Engineer: The target is a putative transcriptional regulator from Gammaproteobacteria.

Target sequence: MIPKRLKEARLHAKLTQEKLGVLAGLEEATAYSRLSHYENGTHKPTFELVCEFARVLDVPECYFYIVDDQFAQDVLELFRRKKIG

Starting antibody Fv: VH: EVQLVESGGDLVKPGGSLKLSCAASGFTVSIEWMSWVRQTPDKRLEWVATIHRTSKIEYYPDTVKGRFTISRDNAKNTLYLQMSSLKSEDTAMYYCTRDYEIRPLGPLFIDYWGQGTSVTVSS VL: NIMMTQSPSSLAVSAGEKVTMNCKSSQSQFYEAYKKDSLAWYQQKPGQSPKLLIYWASKRYSGVPDRFTGSGSGTDFTLTISSVQTEDLAVYYCHQDGYYTIYTFGGGTKLEIK

Analyst: All structures and binding outcomes here are computer predictions, not measurements.

Engineer: With each chain numbered sequentially, is predicted binding preserved, improved or reduced after VH Ser55His and Ile57Phe?

Analyst: Preserved, so the starting design remains the reference. Phe57 covers the target's Leu15 and Leu23 as isoleucine does, so this greasy patch seems to accept either shape. His55 gives up serine's hydrogen bond to the target's Val56 backbone, at no evident overall cost.

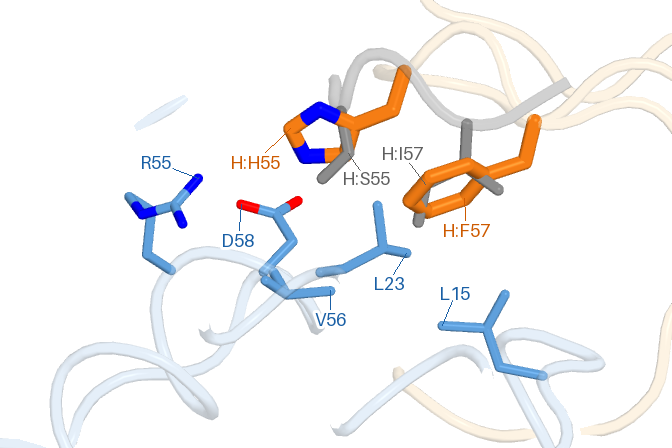
VH Ile57Phe and Ser55His near target Leu15, Leu23 and Val56, with old side chains gray, new ones orange and target residues blue. These views use one predicted model apiece and draw its polar contacts as dashes; a bond that most other predictions lack is treated as absent in the text.

Engineer: Do VH Arg53Asp and Leu105Gly make a better or a worse binder?

Analyst: A far worse one, predicted without a reliable pose. In the reference, Arg53 forms a salt bridge with the target's Asp58, and Leu105, in CDR-H3, nestles among its Ala9, His12, Val59, Tyr63 and Leu76. Aspartate could repel Asp58, and glycine would leave that largely hydrophobic pocket empty.

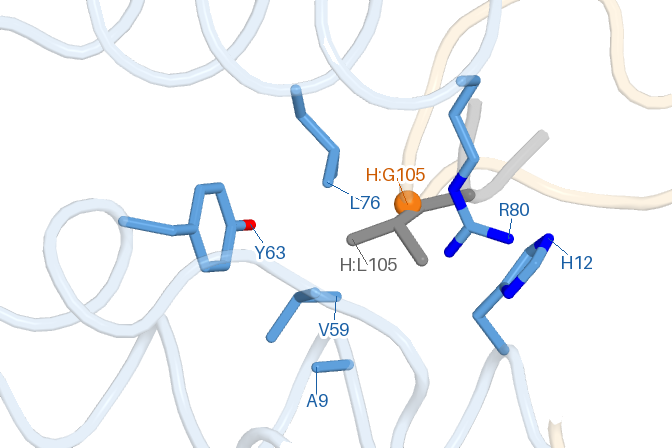
VH Leu105Gly with target Ala9, His12, Val59, Tyr63 and Leu76.

Engineer: Does VH Leu105Phe with VL Gly98Phe and Thr101Arg enhance affinity over the reference?

Analyst: No, predicted affinity falls sharply, and the placement becomes uncertain. Phenylalanine may overfill the leucine pocket. Gly98 normally hydrogen-bonds through its backbone to the target's Lys14, which Thr101 grazes, so bulk or positive charge there could also hurt.

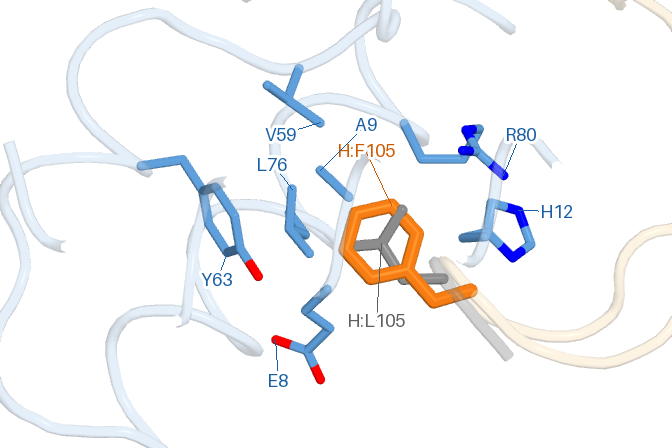
VH Leu105Phe with target His12, Val59, Tyr63 and Leu76.

Engineer: How does binding fare with VH Pro104Phe, VH Gly106Arg and VL Tyr99Trp?

Analyst: It is greatly reduced in the prediction, with no dependable complex. The original residues all touch the target: Pro104 at Leu76, Glu77 and Arg80, Gly106 at His12, and Tyr99 at Leu11. Enlarging all three may crowd the interface.

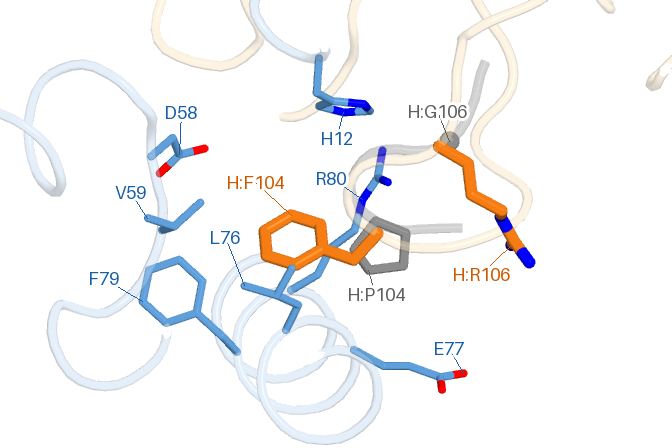
VH Pro104Phe and Gly106Arg with target His12, Leu76, Glu77 and Arg80.

Engineer: Is VH Pro104Phe with VL Tyr103Val better or worse?

Analyst: Worse, as modelled. Phe104 keeps the target's Leu76 and Arg80 and adds a backbone hydrogen bond to Gln73, but loses Glu77. Val103 drops tyrosine's faint contact with target Lys14. Proline's rigidity may help shape CDR-H3, though either mutation could be responsible.

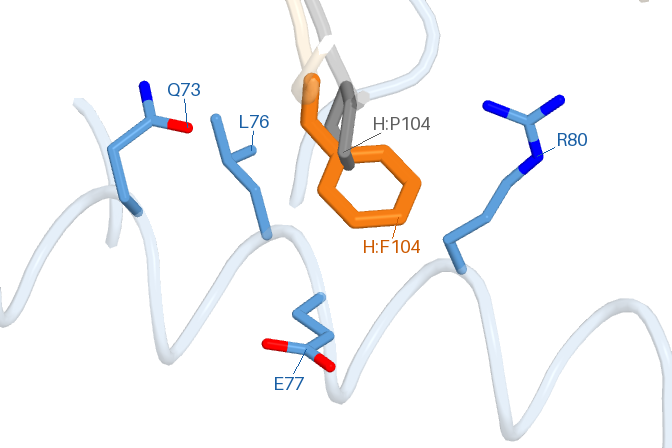
VH Pro104Phe with target Gln73, Leu76, Glu77 and Arg80.

Engineer: Is affinity enhanced by VH Leu105Asp with VL Asp97Tyr and Tyr99Trp?

Analyst: No, it is predicted to be much diminished, and no convincing pose emerges. Aspartate would bury a charge in the leucine pocket, while Tyr97 forfeits the salt bridge to the target's Lys14. Tryptophan's effect beside target Leu11 cannot be separated out.

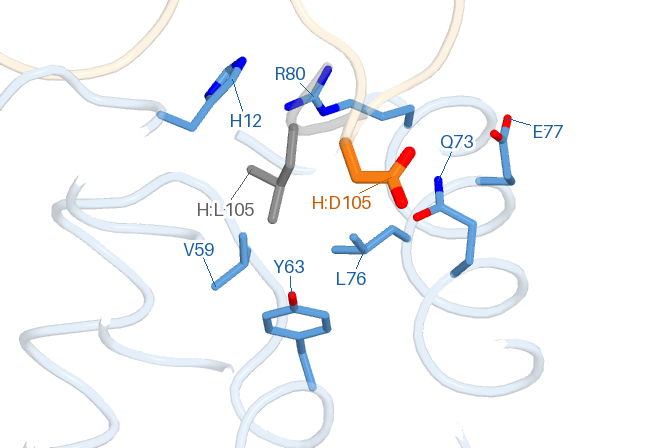
VH Leu105Asp, laid onto the earlier design's pose, with target His12, Val59, Tyr63 and Leu76.

Engineer: What happens to binding with VH Leu105Arg and VL Tyr34Ser?

Analyst: Computed binding drops steeply, leaving the docking unresolved. Long, charged arginine probably suits the pocket poorly too. Serine is also likely too short to keep Tyr34's hydrogen bond and packing with the target's Gln73.

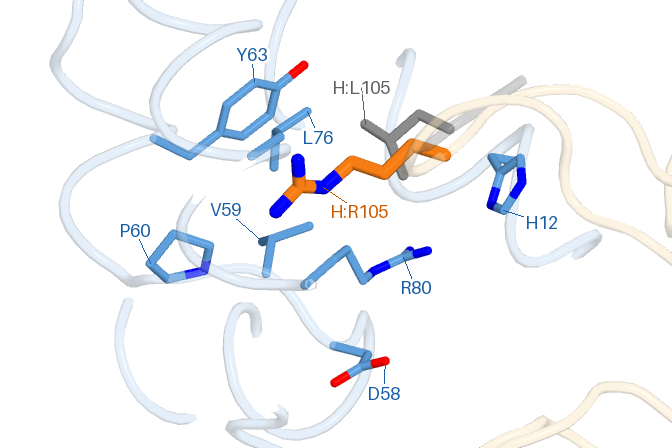
VH Leu105Arg, laid onto the earlier design's pose, with target His12, Val59, Tyr63 and Leu76.

Engineer: Do VH Glu101Asp and VL Tyr100Ile give a better or a worse binder?

Analyst: Neither; the prediction is comparable, and the reference stands. The shorter acid stops packing against the target's His12, but keeps both the hydrogen bond to it and the salt bridge to Arg80. Ile100 only brushes target Leu11, so tyrosine's packing there looks dispensable.

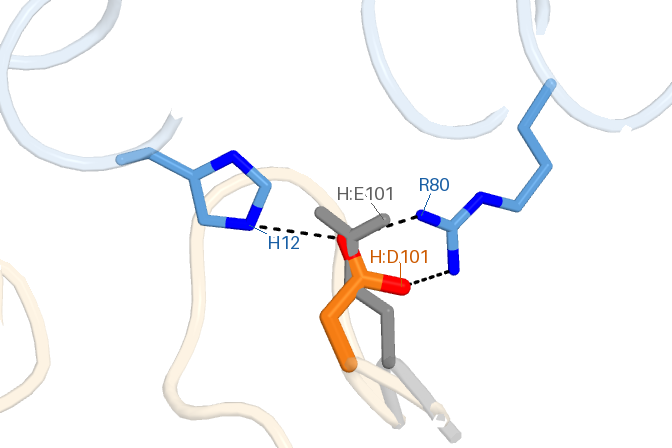
VH Glu101Asp with target His12 and Arg80.

Engineer: Does the design with VH Pro104Lys and VL Tyr100Leu bind more tightly than the reference?

Analyst: No, it is expected to bind far more weakly, with no trustworthy pose. Lysine replaces a rigid ring with a flexible positive chain near the target's Leu76 and Arg80. Since VL position 100 tolerates isoleucine, lysine is the likelier cause.

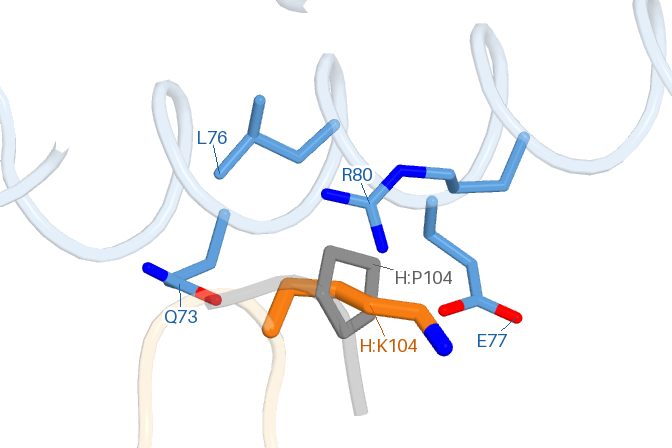
VH Pro104Lys with target Leu76, Glu77 and Arg80.

Engineer: Do VL Tyr34Ala and Tyr100Phe preserve, improve or reduce binding?

Analyst: They preserve predicted binding, leaving the reference unchanged. Ala34 lets go of the target's Gln73, which gains a hydrogen bond from the VH Pro104 backbone, and Phe100 shifts from target Leu11 to Thr16. Neither tyrosine appears essential, which points to Leu105Arg in the earlier pairing with Tyr34Ser.

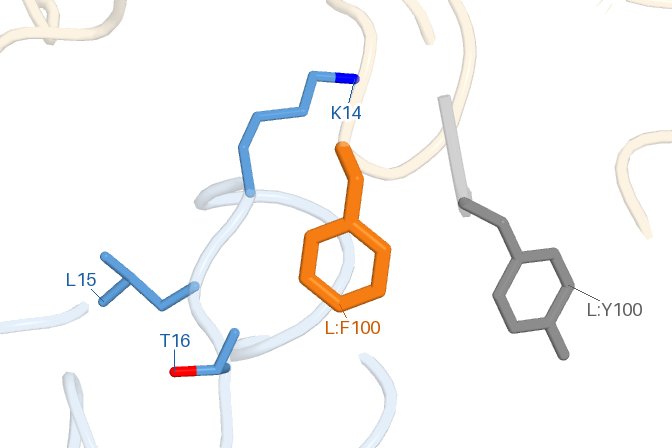
VL Tyr100Phe, with the old binder laid onto the new pose, near target Lys14, Leu15 and Thr16.

Engineer: Are VH Ile57Val, Tyr59Trp and Leu105Ser together better or worse?

Analyst: Much worse by prediction, with no settled binding mode. Small, polar serine would underfill the pocket. Valine offers less surface to the target's Leu15 and Leu23, and tryptophan lacks the hydroxyl with which Tyr59 can bond to its Ala13 backbone.

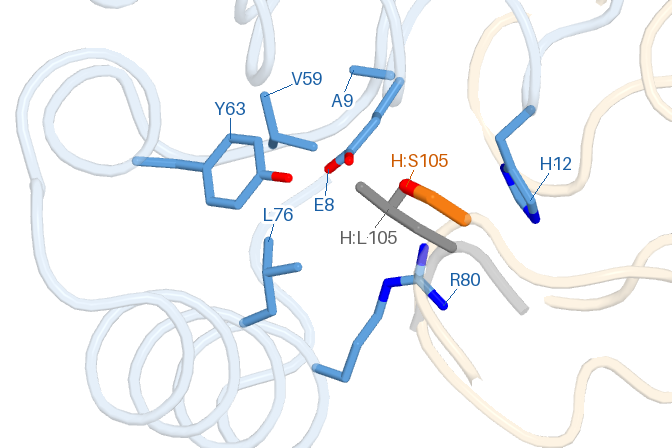
VH Leu105Ser, laid onto the earlier design's pose, with target Ala9, His12, Tyr63 and Leu76.

Engineer: Do VH Leu105Glu and VL Tyr100Glu raise affinity?

Analyst: No, modelled affinity is far lower, and the pose is doubtful. Both put acids against hydrophobic target surface, in the pocket and at Leu11. Burying a carboxylate means stripping away its water, which is probably costly.

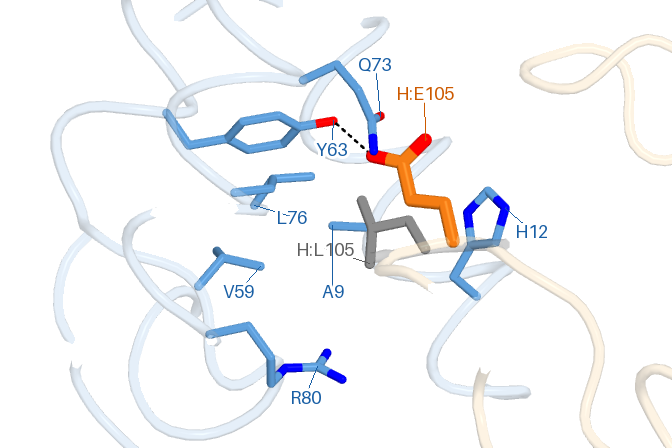
VH Leu105Glu with target Ala9, His12, Val59, Tyr63 and Leu76.

Engineer: Where does binding go with VH Ser55Asn and VL Ala33Phe?

Analyst: It improves in the prediction, and this design becomes the reference. Ala33, in CDR-L1, makes no lasting contact, whereas phenylalanine reaches the target's Glu8, Ala72, Gln73 and Leu76 and adds a backbone hydrogen bond to Gln73. Asn55 simply keeps the bond to the target's Val56 backbone. The added aromatic packing is the plausible explanation, though it is not isolated.

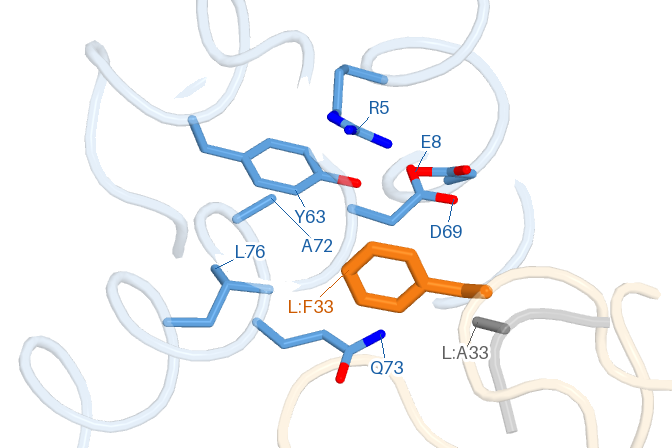
VL Ala33Phe with target Glu8, Ala72, Gln73 and Leu76.

Engineer: Does adding VH Ser30Gly, VH Thr54Asn and VL Tyr34Asn make a better or a worse binder?

Analyst: A better predicted binder, so all three carry into the new reference. VH position 30 stays out of contact, and Asn54 bonds to the target's Asp58 as threonine does. Asn34 trades packing on target Gln73 for a glancing touch on Glu8. Elsewhere, VL Tyr31 gains a hydrogen bond to target Lys14, while VH Arg103 loses its salt bridge to Glu77. These mixed changes don't clearly explain the gain.

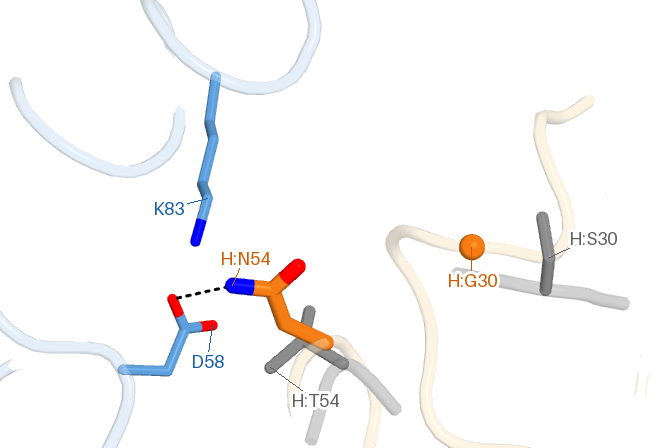
VH Thr54Asn and Ser30Gly with target Asp58 and Lys83.

Engineer: Do VH Arg53Tyr and Leu105Ala enhance affinity over this reference?

Analyst: No, computed affinity is far lower. Tyr53 replaces the salt bridge with hydrogen bonds to the target's Asp58 and Arg80. Ala105 holds only target His12, losing leucine's contacts with Glu8, Ala9, Val59, Tyr63 and Leu76. The vacated pocket probably matters, though the lost charge pair may too.

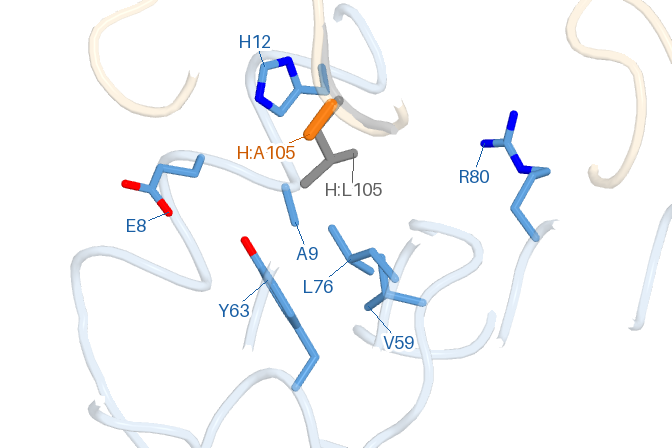
VH Leu105Ala with target Glu8, Ala9, His12, Val59, Tyr63 and Leu76.

Engineer: Is binding preserved, improved or reduced after VH Asn55Thr and Gly106Ser?

Analyst: Improved, as predicted, making this the reference. Thr55 loses the hydrogen bond to the target's Val56 and only skims that region. Ser106 keeps glycine's backbone bond to target His12, against which VH Glu101 packs again. Serine might steady the loop, but the contacts leave the cause open.

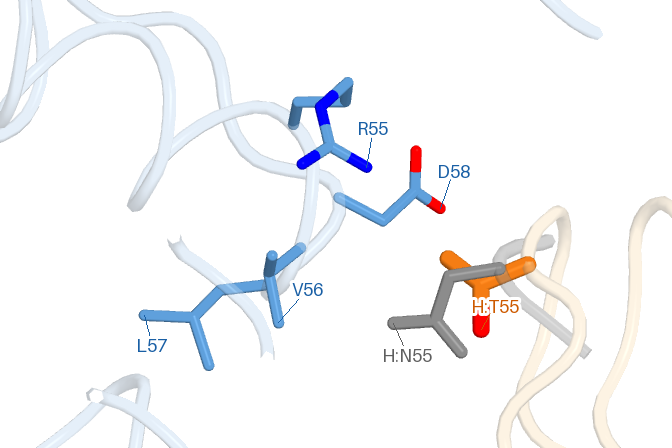
VH Asn55Thr with target Arg55, Val56, Leu57 and Asp58.

Engineer: Which design is best overall?

Analyst: That last one, predicted to bind far better than the start, with a confidently modelled interface. It carries VH Ser30Gly, Thr54Asn, Ser55Thr and Gly106Ser, plus VL Ala33Phe and Tyr34Asn.

Final sequence: VH: EVQLVESGGDLVKPGGSLKLSCAASGFTVGIEWMSWVRQTPDKRLEWVATIHRNTKIEYYPDTVKGRFTISRDNAKNTLYLQMSSLKSEDTAMYYCTRDYEIRPLSPLFIDYWGQGTSVTVSS VL: NIMMTQSPSSLAVSAGEKVTMNCKSSQSQFYEFNKKDSLAWYQQKPGQSPKLLIYWASKRYSGVPDRFTGSGSGTDFTLTISSVQTEDLAVYYCHQDGYYTIYTFGGGTKLEIK

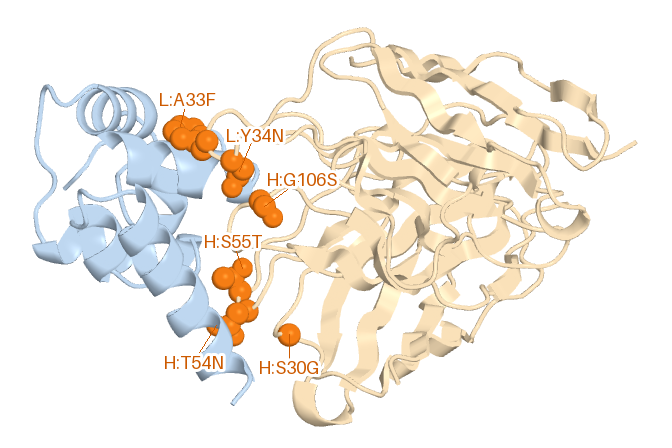
The final complex, with the target pale blue, the binder pale orange and side chains that differ from the start as orange spheres.

Engineer: What does this target want from a binder?

Analyst: The predictions favor leucine at VH 105, in the pocket lined by the target's Ala9, His12, Tyr63 and Leu76. Every design replacing it fares far worse, although each has other mutations too. Beside it they favor proline at VH 104, a small residue at 106, and an acid at 101 bonding to target His12.

Around that core, the favored designs meet the target's Asp58 with VH Arg53 and a hydrogen-bonding residue at 54, its Lys14 with VL Asp97 and the Gly98 backbone, and its Leu15 and Leu23 with a hydrophobic residue at VH 57. An aromatic at VL 33 adds packing, finally against target Lys7 and Glu8. VH 55, VL 34 and VL 100 accept several side chains.

The predictions argue against shrinking, enlarging or charging VH Leu105, putting bulk or charge at VH 104, and giving up the salt bridges to the target's Asp58 and Lys14.